# Mutating an antibody Fv against a bacterial SnoaL-like polyketide cyclase

Target, the SnoaL-like polyketide cyclase: MTNKELIKSFFYEGYGNKNYNFVLEHVAKDYVDHSPAGARSNEDAVGILKCVSNMFEGMNVEIMDIFEENGMVATRVKYDAIHAGECMGIQATGRHITFEALENFKIENGKIVESWGYWPNKEIEQLLQL

Starting Fv: VH: QVQLQESGPGLVKPSETLSLTCTVSGFSSGFYFYHWVRQAPGKGLEWLGVIWQDGDAIYNTPFTSRLTISVDTSKNQFSLKLSSVTAADTAVYYCARRAVGGDLHWGQGTLVTVSS VL: EIVLTQSPDFQSVTPKEKVTITCRASQSIRNSLHWYQQKPDQSPKLLIKHASTLESGIPSRFSGSGSGTDFTLTINSLEAEDAATYYCQQRYEYPWTFGQGTKLEIK

The site is a helical stretch of the target and the loops beside it. The helix presents acidic Glu43 and Asp44, a largely nonpolar patch around Gly47, Ile48 and Cys51, and basic Lys50. The loops contribute Lys29, Asp30 and the segment from Ala37 to Ser41. In the starting model, the heavy chain covers most of the helix, while the light chain meets the loops and Glu43.

Antibody residues are marked heavy or light, and unmarked residues belong to the target. Numbering is sequential along each chain and follows no antibody scheme. Each candidate is built on and compared with the baseline, meaning the best design so far. All structures and effects here are computed predictions, with no binding measurements behind them.

## Heavy F31L

Heavy F31L is predicted to compromise binding severely. In the baseline, heavy Phe31 of CDR-H1 lies against Gly47, Lys50 and Cys51 on the helix. Glycine has no side chain, so it plausibly leaves a shallow surface that a flat ring covers better than branched leucine can. The candidate cannot be placed reliably on the target, however, so there are no new contacts to check this against. Heavy Phe31 stays.

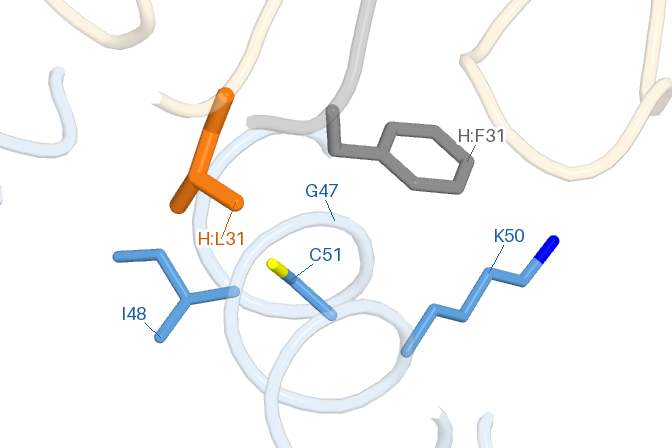
Heavy F31L, with the old side chain in gray, the new one in orange, and target Gly47, Ile48, Lys50 and Cys51 in blue. These views use one predicted model apiece and draw its polar contacts as dashes; the text goes by what most predictions agree on, which may be fewer bonds.

## Light Y92W

With light Y92W, modelled binding appears enhanced. Light Tyr92 in CDR-L3 rests against Lys29, and tryptophan keeps that contact while extending to Asp30. The larger ring system probably covers more of this target loop. The candidate becomes the baseline.

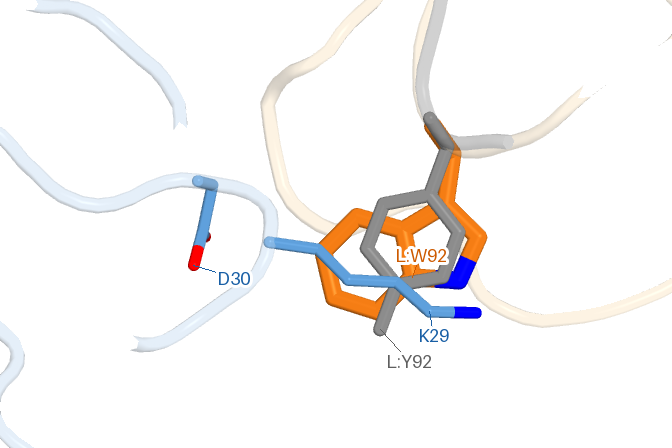
Light Y92W beside target Lys29 and Asp30.

## Light Y94H

Light Y94H makes the Fv a better predicted binder. Tyrosine at this CDR-L3 position sits against Glu43 and forms a hydrogen bond with it, and histidine does the same. A compact polar ring may fit more comfortably beside the carboxylate, but the contacts themselves do not explain the gain. The mutation is carried forward.

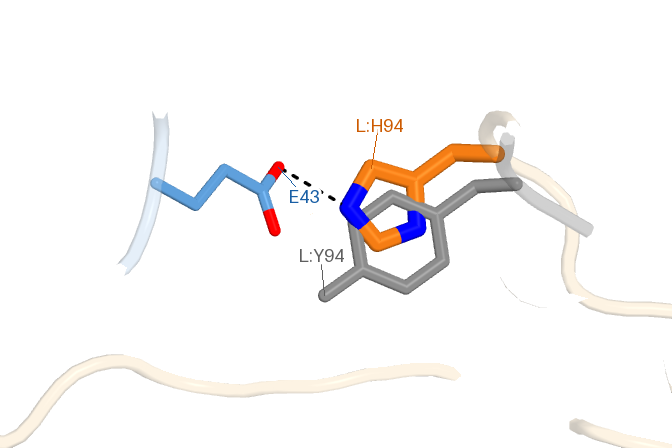
Light Y94H next to target Glu43.

## Heavy W52T

The prediction for heavy W52T is reduced binding. Heavy Trp52 in CDR-H2 spans Glu43, Val46 and Lys50, whereas threonine only grazes Lys50. Light His94 also loses its close fit against Glu43. The small, neutral side chain seems to give up coverage of the helix without offering anything in exchange, and the baseline is unchanged.

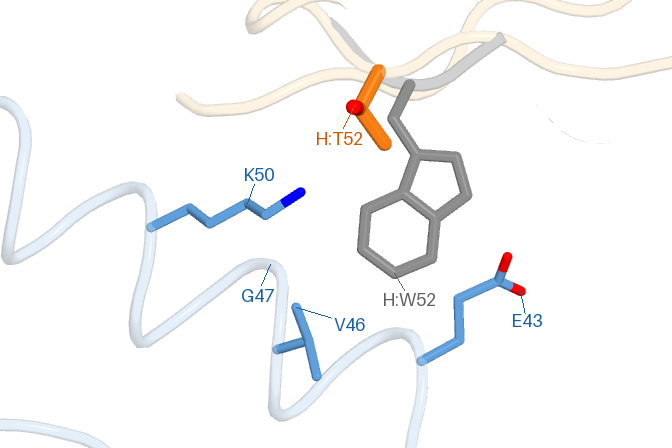
Heavy W52T with target Glu43, Val46, Gly47 and Lys50.

## Light E93D

Light E93D appears to be about neutral for predicted binding. Light Glu93 in CDR-L3 forms a salt bridge with Lys29, which the shorter aspartate preserves. The long, flexible lysine can presumably accommodate either reach. The baseline keeps glutamate.

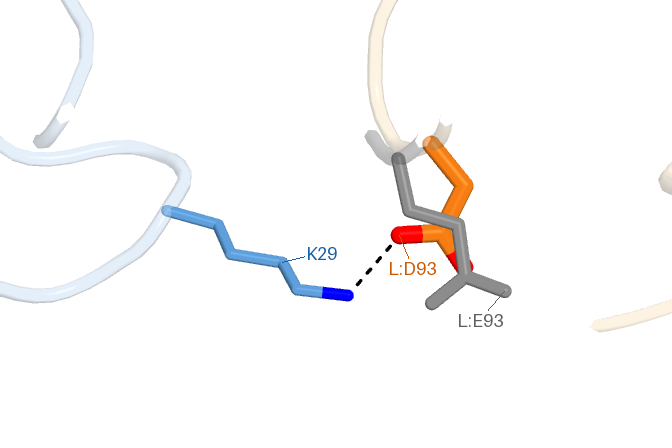
Light E93D beside target Lys29.

## Light W92E

In the presence of light W92E, computed binding is diminished. Tryptophan's contact with Lys29 and Asp30 gives way to a salt bridge and a backbone hydrogen bond with Lys29. Meanwhile, light Glu93 loses its own bridge to that lysine, light His50 no longer lies against Arg40, and heavy Val100 comes away from Gly47.

The new acid may simply compete with its neighbor for the same partner, at the cost of aromatic coverage. Light Trp92 is retained.

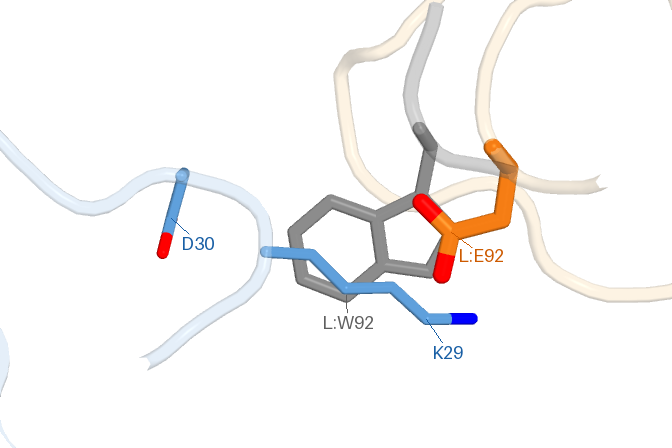
Light W92E with target Lys29 and Asp30.

## Heavy W52N

Heavy W52N is expected to make the Fv bind far worse. It removes the indole that covers Glu43, Val46 and Lys50, and no dependable model of the complex emerges to show what asparagine does instead. As with threonine, a small uncharged replacement seems unable to make up for the lost surface, though it is unclear why this penalty is larger. The candidate is dropped.

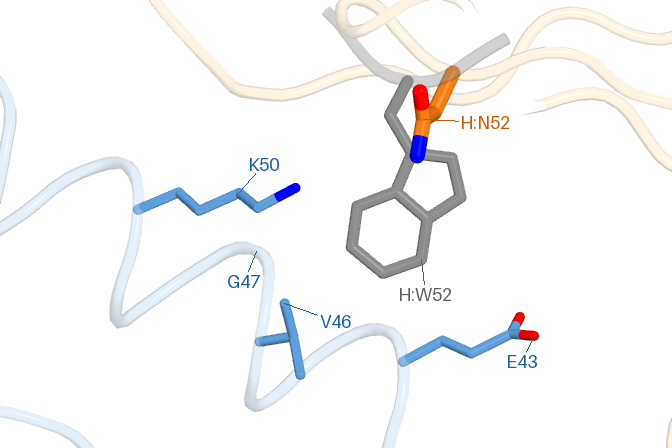
Heavy W52N near target Glu43, Val46, Gly47 and Lys50.

## Heavy F31D

For heavy F31D, the predicted call is a large loss of binding. Phenylalanine contacts Gly47 and Lys50 in this baseline, while aspartate touches Cys51 and hydrogen-bonds to Asn54. Heavy Trp52 shifts from Glu43 and Val46 to Gly47 and Cys51, and heavy Phe33 comes up against Glu43.

These changes suggest that a carboxylate is poorly suited to the nonpolar patch and that the heavy loops resettle around it. The new hydrogen bond does not appear to compensate, and heavy Phe31 stays.

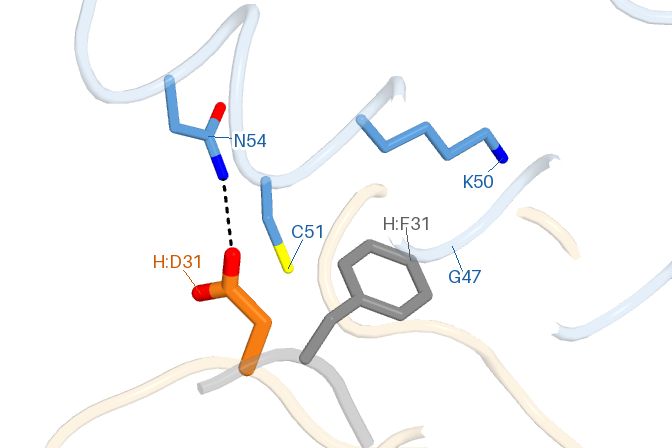
Heavy F31D with target Gly47, Lys50, Cys51 and Asn54.

## Heavy S29P/W52D and light S32M

Together, heavy S29P/W52D and light S32M are predicted to boost binding. Heavy position 29 in CDR-H1 has no persistent target contact as serine or proline, although proline could stiffen the loop. Heavy Asp52 trades tryptophan's broad contact with Glu43, Val46 and Lys50 for a salt bridge to Lys50. In CDR-L1, light Met32 lies along Lys29 and Asp30, where serine only brushes Asp30.

The surrounding network changes too. Heavy Asp54 gives up its bridge to Lys50 and hydrogen-bonds to Asn54. Glu43 gains contact with heavy Phe33 and a salt bridge from heavy Arg98, while fitting less closely against light His94.

Unlike threonine or asparagine, aspartate offers Lys50 an opposite charge, which may be why losing the tryptophan is tolerated here. This candidate cannot assign the gain to any single mutation. All three enter the baseline.

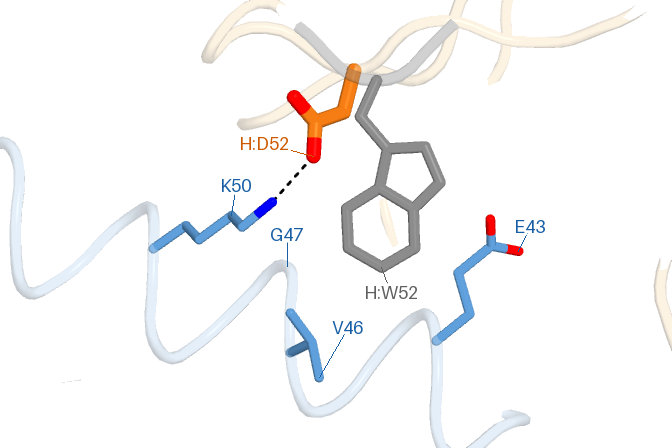
Heavy W52D with target Glu43, Val46, Gly47 and Lys50.

## Heavy V100H

With heavy V100H, binding appears weaker in the model. Heavy Val100 in CDR-H3 nestles among Ala39, Asp44, Gly47 and Ile48, where loop meets helix. Histidine keeps Asp44 and Ile48 and reaches Ala37, but loses Ala39 and Gly47. The larger, more polar ring probably seats less well in this recess, so valine remains.

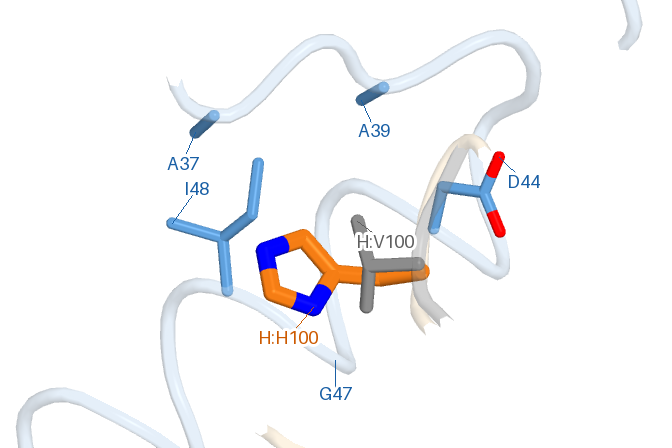
Heavy V100H among target Ala37, Ala39, Asp44, Gly47 and Ile48.

## Light W92Y

Light W92Y leaves the Fv binding about as well as before, by prediction. The restored tyrosine touches Lys29 but lacks tryptophan's contact with Asp30. Tryptophan's earlier advantage thus seems to depend on its surroundings, perhaps because light Met32 now covers Asp30 as well. With no gain from reverting, the baseline keeps light Trp92.

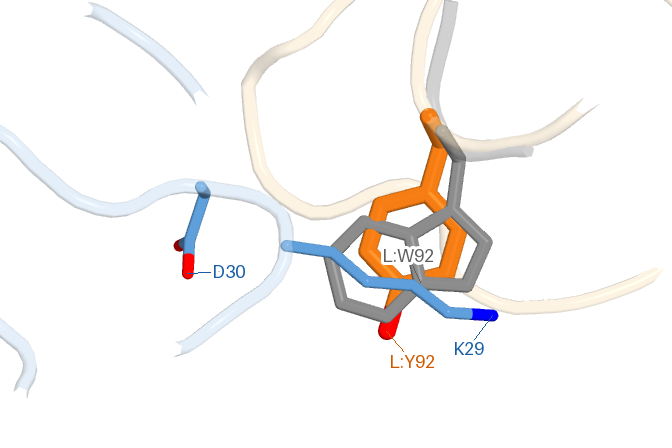
Light W92Y beside target Lys29 and Asp30.

## Heavy F31Q

The predicted effect of heavy F31Q is weaker binding. Glutamine maintains contact with Gly47 but not with Lys50 or Cys51, both of which the ring reaches. Alongside the leucine and aspartate results, this suggests a need for a broad aromatic face that neither an aliphatic nor a polar substitute meets. The mutation is not kept.

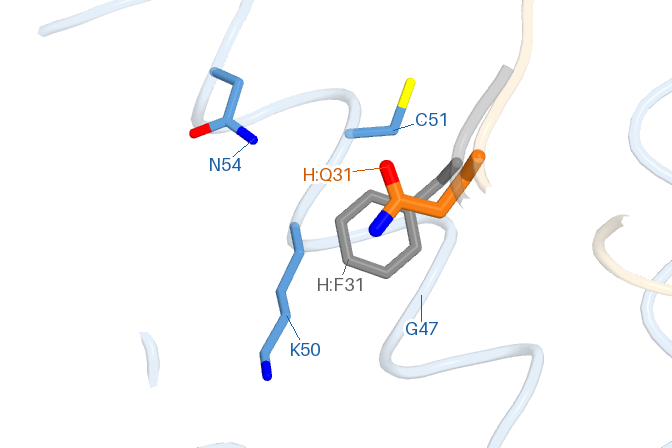
Heavy F31Q with target Gly47, Lys50, Cys51 and Asn54.

## Light M32S

Light M32S appears roughly neutral for computed binding. Methionine's contact with Lys29 and Asp30 shrinks to a glancing touch on Asp30, while light His50 gains a hydrogen bond to Arg40.

Methionine therefore seems dispensable, at least with light Trp92 present. This points to heavy S29P/W52D as the main source of the earlier combined gain, without separating those two mutations. Light Met32 stays in the baseline.

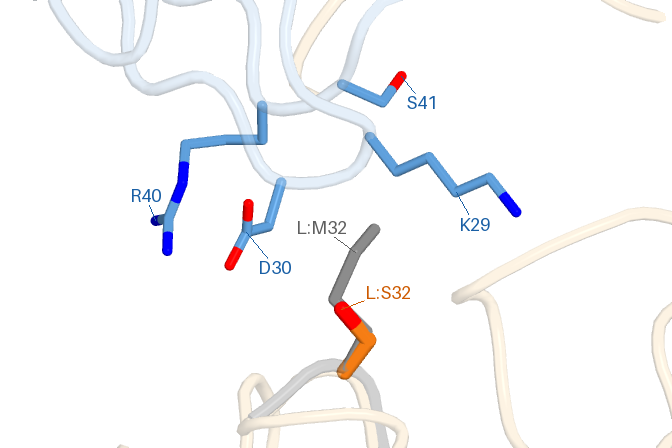
Light M32S with target Lys29, Asp30, Arg40 and Ser41.

## Light E93D on the updated baseline

In the presence of light E93D, predicted binding again appears essentially unaffected. Either acid forms the salt bridge to Lys29, which supports the view that side-chain length matters little here. Light Glu93 is kept.

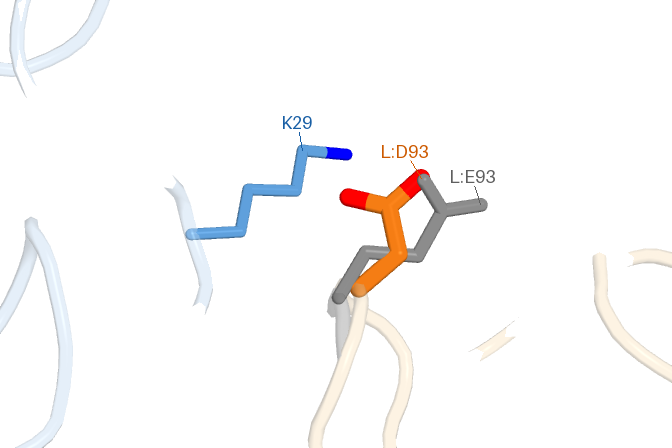
Light E93D next to target Lys29.

## The resulting design and what the target favors

The best design overall carries heavy S29P/W52D and light S32M/Y92W/Y94H. It is predicted to bind far better than the starting Fv, and its interface is modelled with confidence.

Final Fv: VH: QVQLQESGPGLVKPSETLSLTCTVSGFSPGFYFYHWVRQAPGKGLEWLGVIDQDGDAIYNTPFTSRLTISVDTSKNQFSLKLSSVTAADTAVYYCARRAVGGDLHWGQGTLVTVSS VL: EIVLTQSPDFQSVTPKEKVTITCRASQSIRNMLHWYQQKPDQSPKLLIKHASTLESGIPSRFSGSGSGTDFTLTINSLEAEDAATYYCQQRWEHPWTFGQGTKLEIK

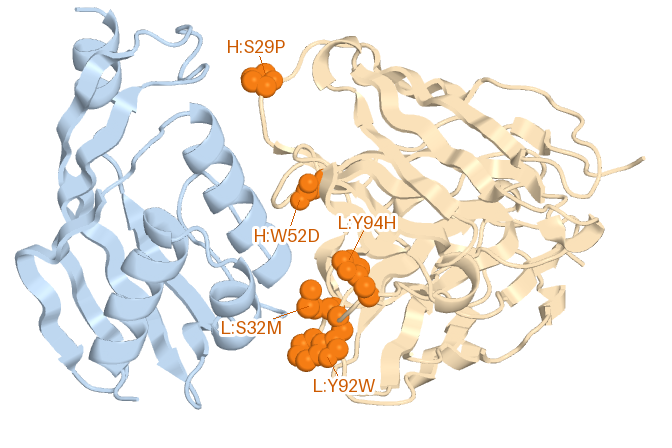
The whole final complex, with the target in pale blue, the Fv in pale orange, and side chains that differ from the start as orange spheres.

On the nonpolar part of the helix, the predictions favor an aromatic ring at heavy 31 over Gly47, Lys50 and Cys51, and a compact hydrophobic residue at heavy 100 beside Ala39 and Ile48. Phenylalanine and valine outperform the replacements tried.

Around that core, they favor complementary charges and hydrogen bonds. Heavy Asp52 and heavy Asp56 pair with Lys50, and heavy Asp54 bonds to Asn54. Heavy Arg98 bridges Glu43 and Asp44, the backbone of heavy Gly101 bonds to Asp44, and heavy Phe33 and light His94 meet Glu43. Histidine is preferred to tyrosine at light 94, while the support for heavy Asp52 comes only in combination with heavy Pro29. The other positions in this network are not varied, so their roles rest on modelled contacts alone.

At the target's loops, the predictions favor an aromatic residue at light 92 and accept either acid at light 93 opposite Lys29. Light 32 tolerates serine or methionine, and the unmutated light Arg30 and light His50 engage Asp30 and Arg40, respectively.

The changes to avoid, as predicted, are removing the ring at heavy 31, placing a small neutral polar residue at heavy 52, putting a larger polar ring at heavy 100, and adding an acid at light 92 when Lys29 already has a partner.